# Designing a nanobody against an Acidianus esterase

The starting design is a nanobody that sits across a set of strands on the target, an esterase from Acidianus.

Target sequence: MEINQVENILKDNEYLFSFLDIKILKIENGYCEIMIPFKKEFTRLGNILHGGIIMTLLDYAGAMAVLSINKRRNQVTQELKINFLEPMKDGPFYSKGEVIKSNDDVAIVSIEFYDSKGKLGAKALGTWYMK

Starting nanobody: QVQLQESGGGLVQPGGSLRLSCAASGRIADDYRASWFRQAPGKEREFVATAYFPRGIIFYADSVQGRFTVSRDNAKNTVYLQMNSLKPEDTAVYYCAISFLRRLSSNKLYWGQGTQVTVSS

In silico complex, binder last:
Amino acid sequence: MEINQVENILKDNEYLFSFLDIKILKIENGYCEIMIPFKKEFTRLGNILHGGIIMTLLDYAGAMAVLSINKRRNQVTQELKINFLEPMKDGPFYSKGEVIKSNDDVAIVSIEFYDSKGKLGAKALGTWYMK
Amino acid sequence: QVQLQESGGGLVQPGGSLRLSCAASGRIADDYRASWFRQAPGKEREFVATAYFPRGIIFYADSVQGRFTVSRDNAKNTVYLQMNSLKPEDTAVYYCAISFLRRLSSNKLYWGQGTQVTVSS
């Protein structure tokens, strides 16, 4: 899978991807790692990264991990359960997604979110439907 | 196990330049994140730049964008931070850090010992 092709498709079709300034570091074999910068517009009250931004990155990381193994035409997030563990304030930030189980129709993904110093800020378990 | 050693720090006048080196010893993976942080007296360690190899994606803090450049010499297992147009505000101990792009539960950062940069007339 060519990262540049995925990035170009997302930049051309998803304003959210460009707004978040997402960089894709790795996509292969059910694994994805992505990053975003710290920006003031991503913060909540108290000048820490907004939980909504974290949730969005977890969904993107999970989706790209699934994309790397999906043999169907499409995919959709079915469920994403997230635990927020630590406030995130030291950018840039990283999300890692790994498919832990899949068949032809469903993928289960474990996803983590980290700050620049390696602090784990969130952990998620998600389900993607492939169709 | 990876050990890191920074070098190239020193005293420089405002407007000057320095090149910092971060030499890695031990085994390193083909894909890794190399980062530079700095810590001024009385302040917390702050992000300066990060680079992802082999893709070469580089990200800079706003305060150094356009003045600092990250590069590497893969044959020497060394990452560089070229610092141009230095300001007194850049005075700090500079640290390099490496982490590997690994599957989950593998999130360790390996830190160097730091090198002092002082920008003063």

Each chain is numbered sequentially, without an antibody numbering scheme. The binder's CDR1 loop forms salt bridges with target Lys26 and Glu33. CDR2 covers target Leu25 and Met35 and reaches a nearby helix, CDR3 stretches from target Tyr31 to Lys117, and framework residues add support. All structures and binding effects here come from computation, not measurement.

Each step alters the binder of the current lead, the best design so far.

1. What does glutamate in place of Asp31 do? Predicted affinity is essentially unchanged, and the starting design stays. Both acids form a salt bridge with target Lys26, so either length seems to serve.

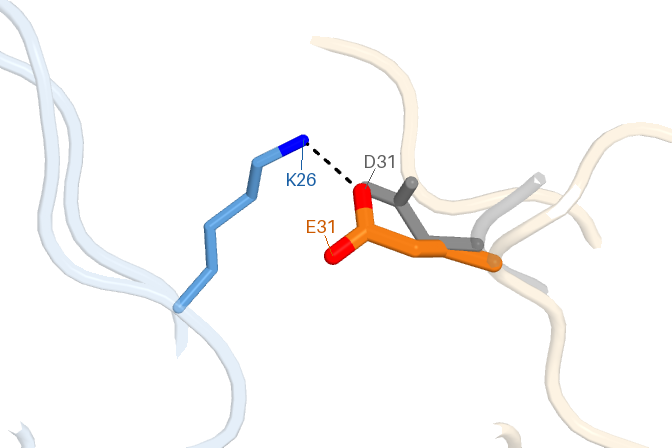
Glutamate in place of binder Asp31 near target Lys26, with the old side chain gray, the new one orange and target residues blue. Throughout, dashed lines are the polar contacts of just the one model drawn; the text counts only contacts that most of the models share.

2. How does tryptophan in place of Arg55 fare? The modelled interaction gets much weaker. This CDR2 arginine rests on target Ile3, pairs with Glu7, and hydrogen bonds to Asn4 and the Ile24 backbone. The variant has no reliable pose, plausibly because a rigid, uncharged ring cannot reproduce that network.

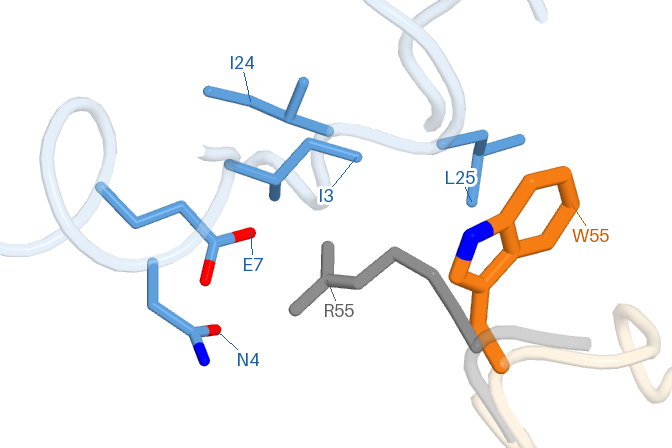
Tryptophan in place of binder Arg55, with target Ile3, Asn4, Glu7, Ile24 and Leu25.

3. What about isoleucine in place of Arg55? Predicted affinity decreases. Isoleucine still touches target Ile3 but makes none of arginine's polar bonds, which suggests that nonpolar contact alone is insufficient here.

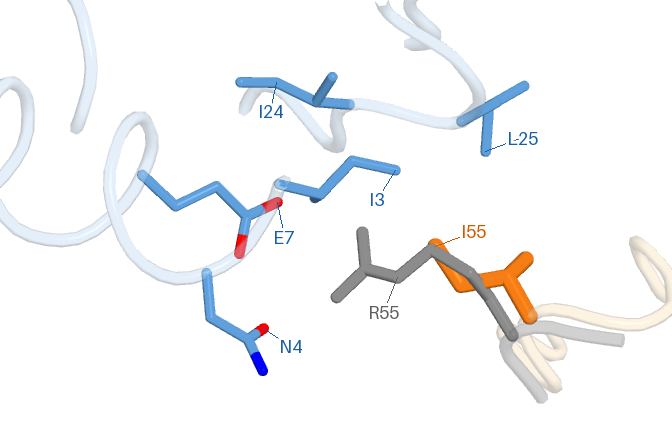
Isoleucine in place of binder Arg55, with target Ile3, Asn4, Glu7, Ile24 and Leu25.

4. What follows from arginine in place of Ser99? The modelled interaction gets stronger, and this becomes the current lead. The CDR3 serine has no lasting contact, whereas arginine reaches target Glu33 for a salt bridge and both lies against and hydrogen bonds to Tyr94. These gains apparently outweigh the like charge of nearby target Lys96.

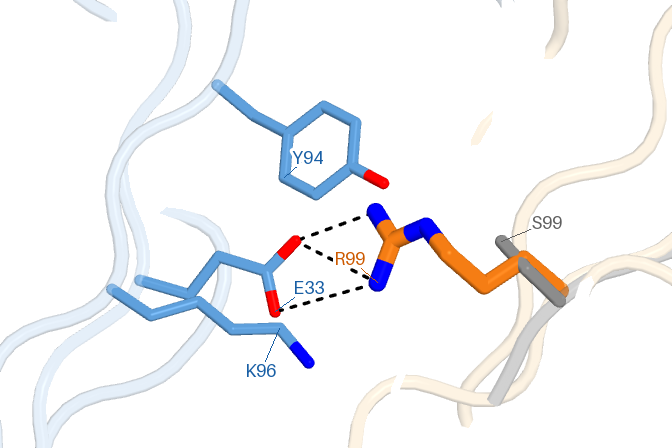
Arginine in place of binder Ser99, with target Glu33, Tyr94 and Lys96.

5. What happens with arginine in place of Phe59, asparagine in place of Arg102 and glycine in place of Ser106? The variant is far inferior by the score and has no dependable pose. In the lead, Phe59 covers target Lys23, Met35 and Pro37, while the other two bond through their backbones. Putting a charge on that largely nonpolar patch may be costly, but the replacements cannot be judged separately.

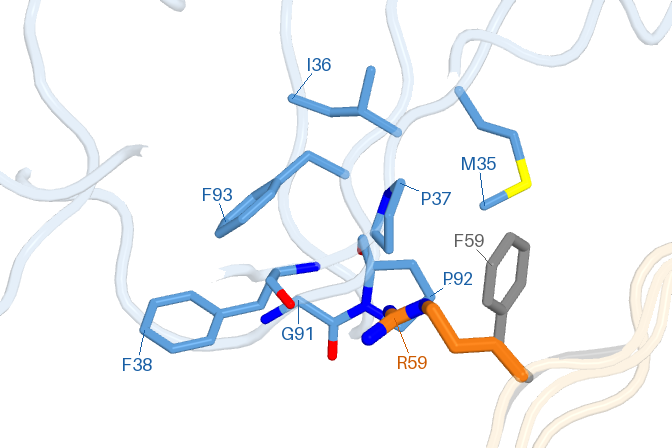
Arginine in place of binder Phe59, laid onto the earlier design's pose, near target Met35, Pro37 and Pro92.

6. How does aspartate in place of Leu104 compare? It performs about equally in silico, so the lead stands. Leucine lies against target Lys96, Glu98, Ser110 and Glu112, and aspartate holds no partner. That packing seems to contribute little.

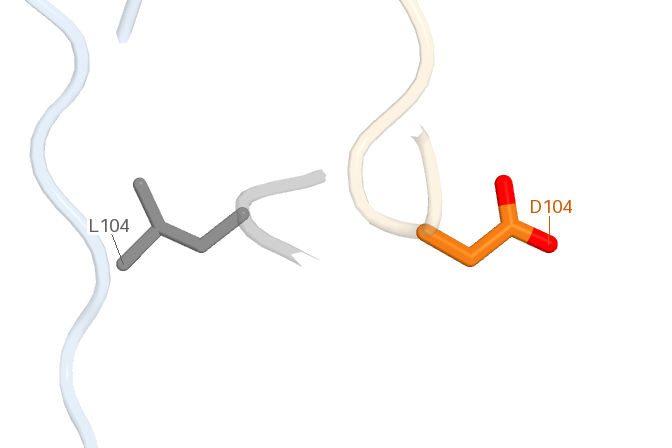
Aspartate in place of binder Leu104, with the old binder laid onto the new pose and no target residue close enough to draw.

7. Does isoleucine in place of Leu101 change anything? Predicted affinity holds level, and the lead is kept. Isoleucine still meets target Leu25 and trades a backbone hydrogen bond to Lys26 for packing against Lys26 and Glu33.

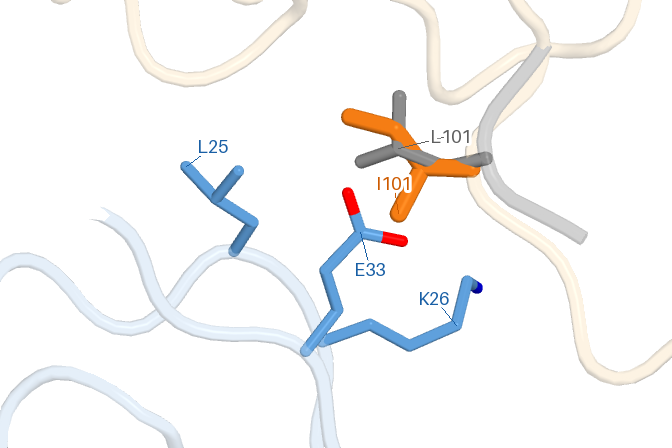
Isoleucine in place of binder Leu101, with target Leu25, Lys26 and Glu33.

8. What comes of methionine in place of Arg55, valine in place of Ile57 and serine in place of Phe59? This is expected to be a much weaker binder. Methionine and valine both reach target Leu25, but the bonds to Glu7 and Ile24 vanish, and serine only grazes Met35 where phenylalanine covered a broad patch. Either loss could be responsible.

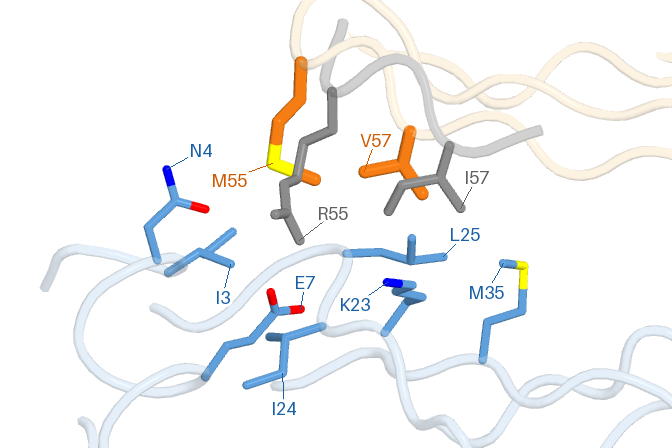
Methionine and valine in place of binder Arg55 and Ile57, with target Ile3, Glu7, Lys23, Ile24, Leu25 and Met35.

9. What is the effect of threonine in place of Asn107? Predicted affinity decreases sharply. In the lead, this CDR3 asparagine touches target Tyr94 and Tyr114 and hydrogen bonds to Tyr94. Threonine keeps only Tyr114, probably because its hydroxyl cannot reach as far as the amide.

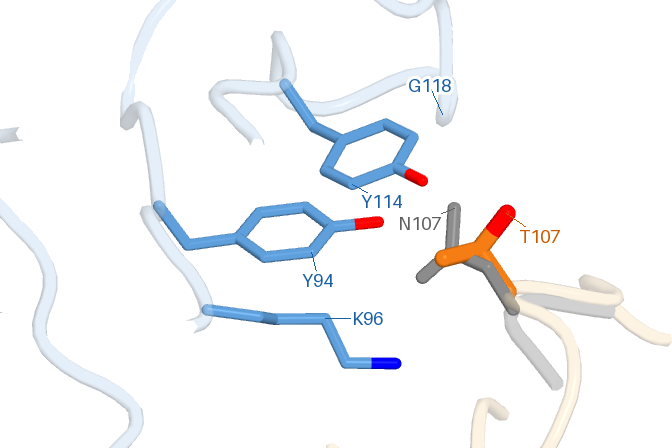
Threonine in place of binder Asn107, with target Tyr94, Lys96, Tyr114 and Gly118.

10. And glutamine in place of Leu109? The two are about even by the score, leaving the lead as it is. Leucine rests on target Lys117, while glutamine merely brushes Ser116, Lys117 and Gly118. This edge of the interface appears tolerant.

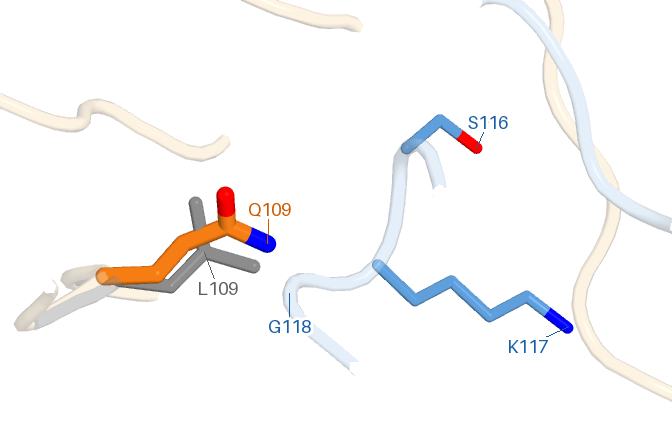
Glutamine in place of binder Leu109, with target Ser116, Lys117 and Gly118.

11. What happens with serine in place of Asp30, glycine in place of Arg102 and isoleucine in place of Ser105? The variant outperforms in silico and becomes the current lead. None of the new residues makes much contact, and position 102 loses its backbone bonds to target Tyr31 and Lys96. However, binder Arg103 gains hydrogen bonds to the backbones of target Gly30 and Val99. The loop may settle differently, though no single replacement can be credited.

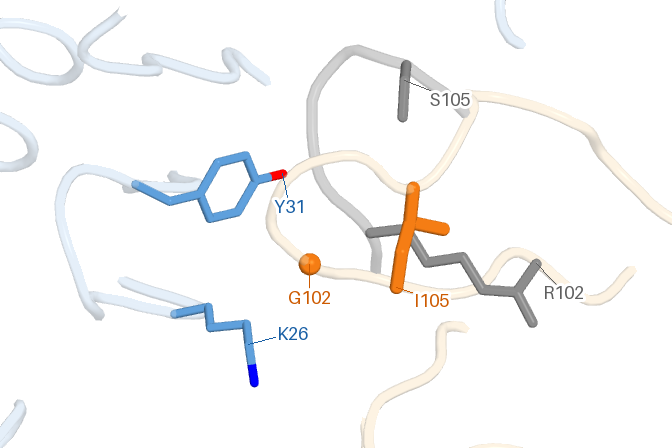
Glycine and isoleucine in place of binder Arg102 and Ser105, with target Lys26 and Tyr31.

12. How does arginine in place of Leu101 do? The modelled interaction gets far weaker, with no trustworthy pose. Leucine now sits against target Leu25 and Glu33. Although Glu33 is acidic, a long, charged side chain probably fits poorly beside Leu25 and positive Lys26.

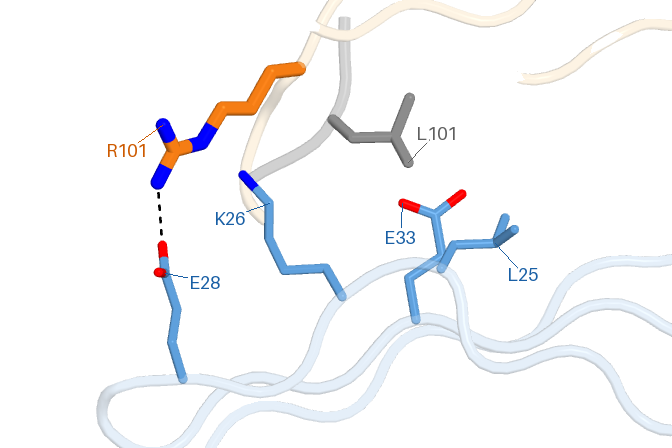
Arginine in place of binder Leu101, with target Leu25, Lys26, Glu28 and Glu33.

13. What does leucine in place of Tyr52 bring? It underperforms in silico. The CDR2 tyrosine spans target Leu25 and Met35, but leucine reaches only Leu25. Binder Arg99 also loses its hydrogen bond to target Tyr94, while binder Arg33 gains one. The broad ring may help hold its neighbours in position.

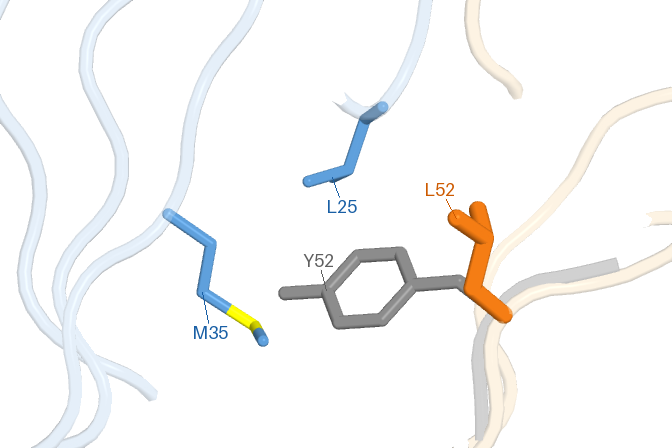
Leucine in place of binder Tyr52, with target Leu25 and Met35.

14. How does isoleucine in place of Leu101 fare in the current lead? Predicted affinity again stays about the same, and leucine remains. Isoleucine touches target Lys26 and Glu33 but leaves Leu25, and binder Arg103 loses some contacts. The contacts do not explain why this costs so little.

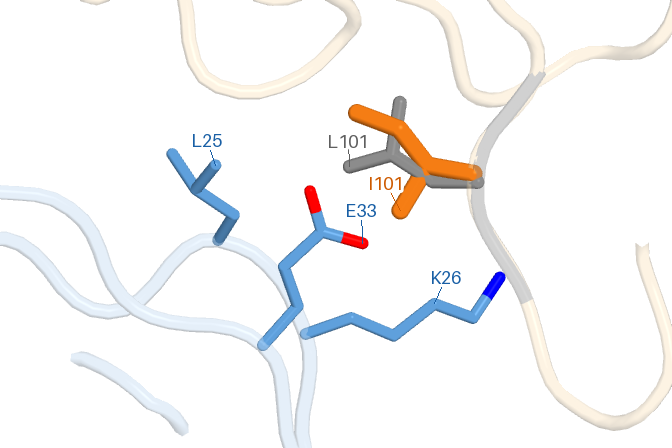
Isoleucine in place of binder Leu101, beside target Leu25, Lys26 and Glu33.

15. What follows from asparagine in place of Arg103? This is expected to be a far weaker binder. Arginine pairs with target Glu98, lies against Tyr31, and bonds to the backbones of Asn29, Gly30 and Val99. Asparagine manages only a bond from its own backbone to target Lys96, presumably lacking both the reach and the charge.

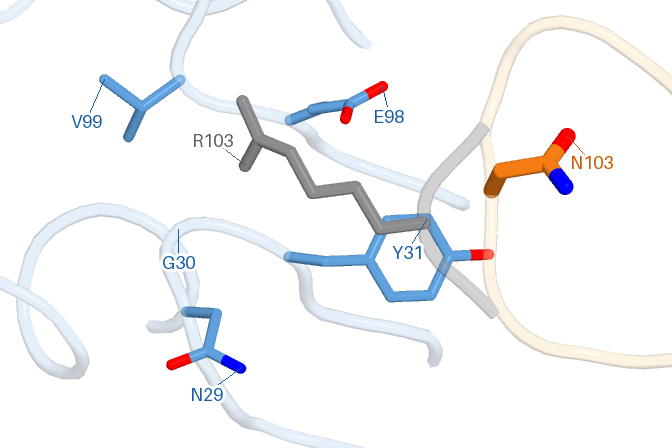
Asparagine in place of binder Arg103, with target Asn29, Gly30, Tyr31, Glu98 and Val99.

16. What about leucine in place of Arg33? Predicted affinity increases, making this the current lead. The CDR1 arginine by now bonds only to the backbone of target Ser116. Leucine instead meets target Met35, which binder Tyr52 releases, and binder Phe59 extends onto target Ile36 and Pro92. A nonpolar residue may suit this patch better, especially with binder Arg99 already pairing with target Glu33.

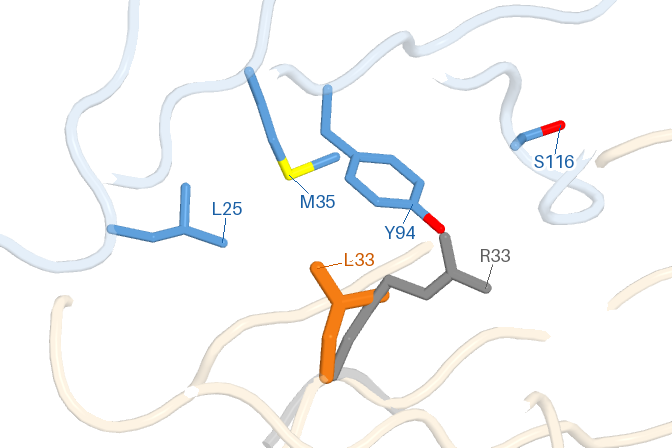
Leucine in place of binder Arg33, with target Leu25, Met35, Tyr94 and Ser116.

17. What does glycine in place of Leu104 do? The modelled interaction is much the same, and the lead stays. Both residues only skim target Glu98. As with aspartate earlier, the leucine side chain seems dispensable.

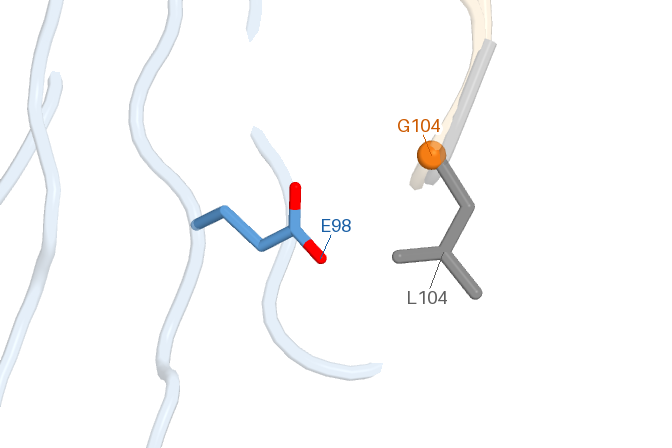
Glycine in place of binder Leu104, with target Glu98.

18. What results from phenylalanine in place of Arg55, valine in place of Leu101 and aspartate in place of Ser106? The variant is inferior by the score. Phenylalanine keeps target Ile3 and Leu25 but loses the bonds to Asn4, Glu7 and Ile24. Valine still touches Leu25, and position 106 stays marginal. Losing arginine is a likely cause, given the earlier steps, but it is not isolated here.

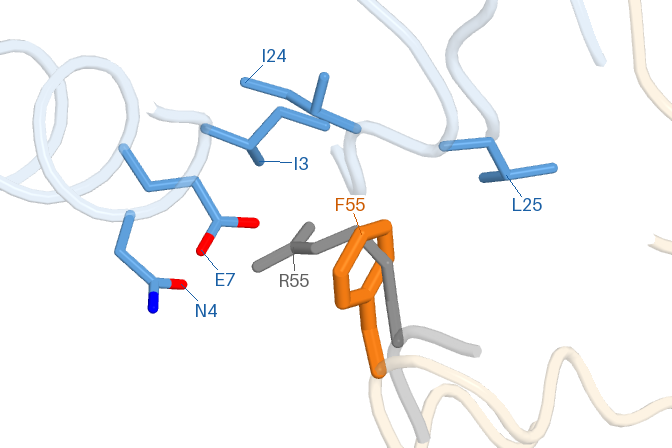
Phenylalanine in place of binder Arg55, with target Ile3, Asn4, Glu7, Ile24 and Leu25.

The best design is the lead from step 16, which is far superior to the start by the score and has a confidently predicted interface. It carries Ser30, Leu33, Arg99, Gly102 and Ile105 as replacements.

Final nanobody: QVQLQESGGGLVQPGGSLRLSCAASGRIASDYLASWFRQAPGKEREFVATAYFPRGIIFYADSVQGRFTVSRDNAKNTVYLQMNSLKPEDTAVYYCAIRFLGRLISNKLYWGQGTQVTVSS

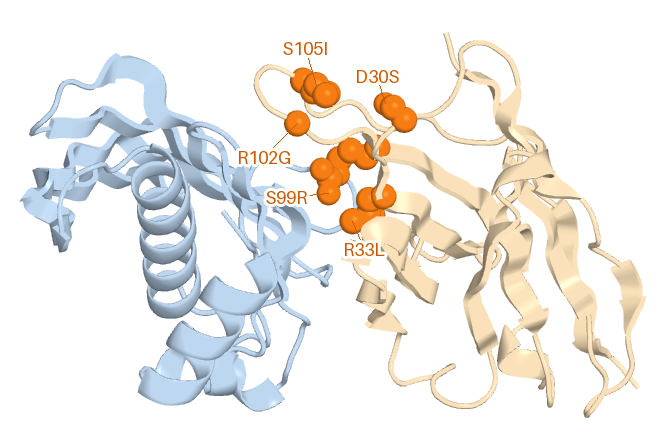
The final complex, with the target pale blue, the binder pale orange and side chains that differ from the start as orange spheres.

For this target, the predictions favor a nonpolar centre bordered by arginines that meet glutamates. Binder Arg55 pairs with target Glu7, Arg99 with Glu33, and Arg103 with Glu98, each adding hydrogen bonds and packing. Between them, the surface around target Leu25, Met35 and Pro37 suits leucine at binder position 33, tyrosine at 52, and leucine or isoleucine at 101. Phe59 also looks worth keeping, though it is only ever changed alongside other residues. Binder position 107 prefers asparagine, whose amide reaches target Tyr94.

Binder position 31 accepts either acid, and 104 and 109 tolerate the changes tried. The predictions argue against nonpolar residues at 55, shorter side chains at 103 or 107, leucine at 52 and arginine at 101.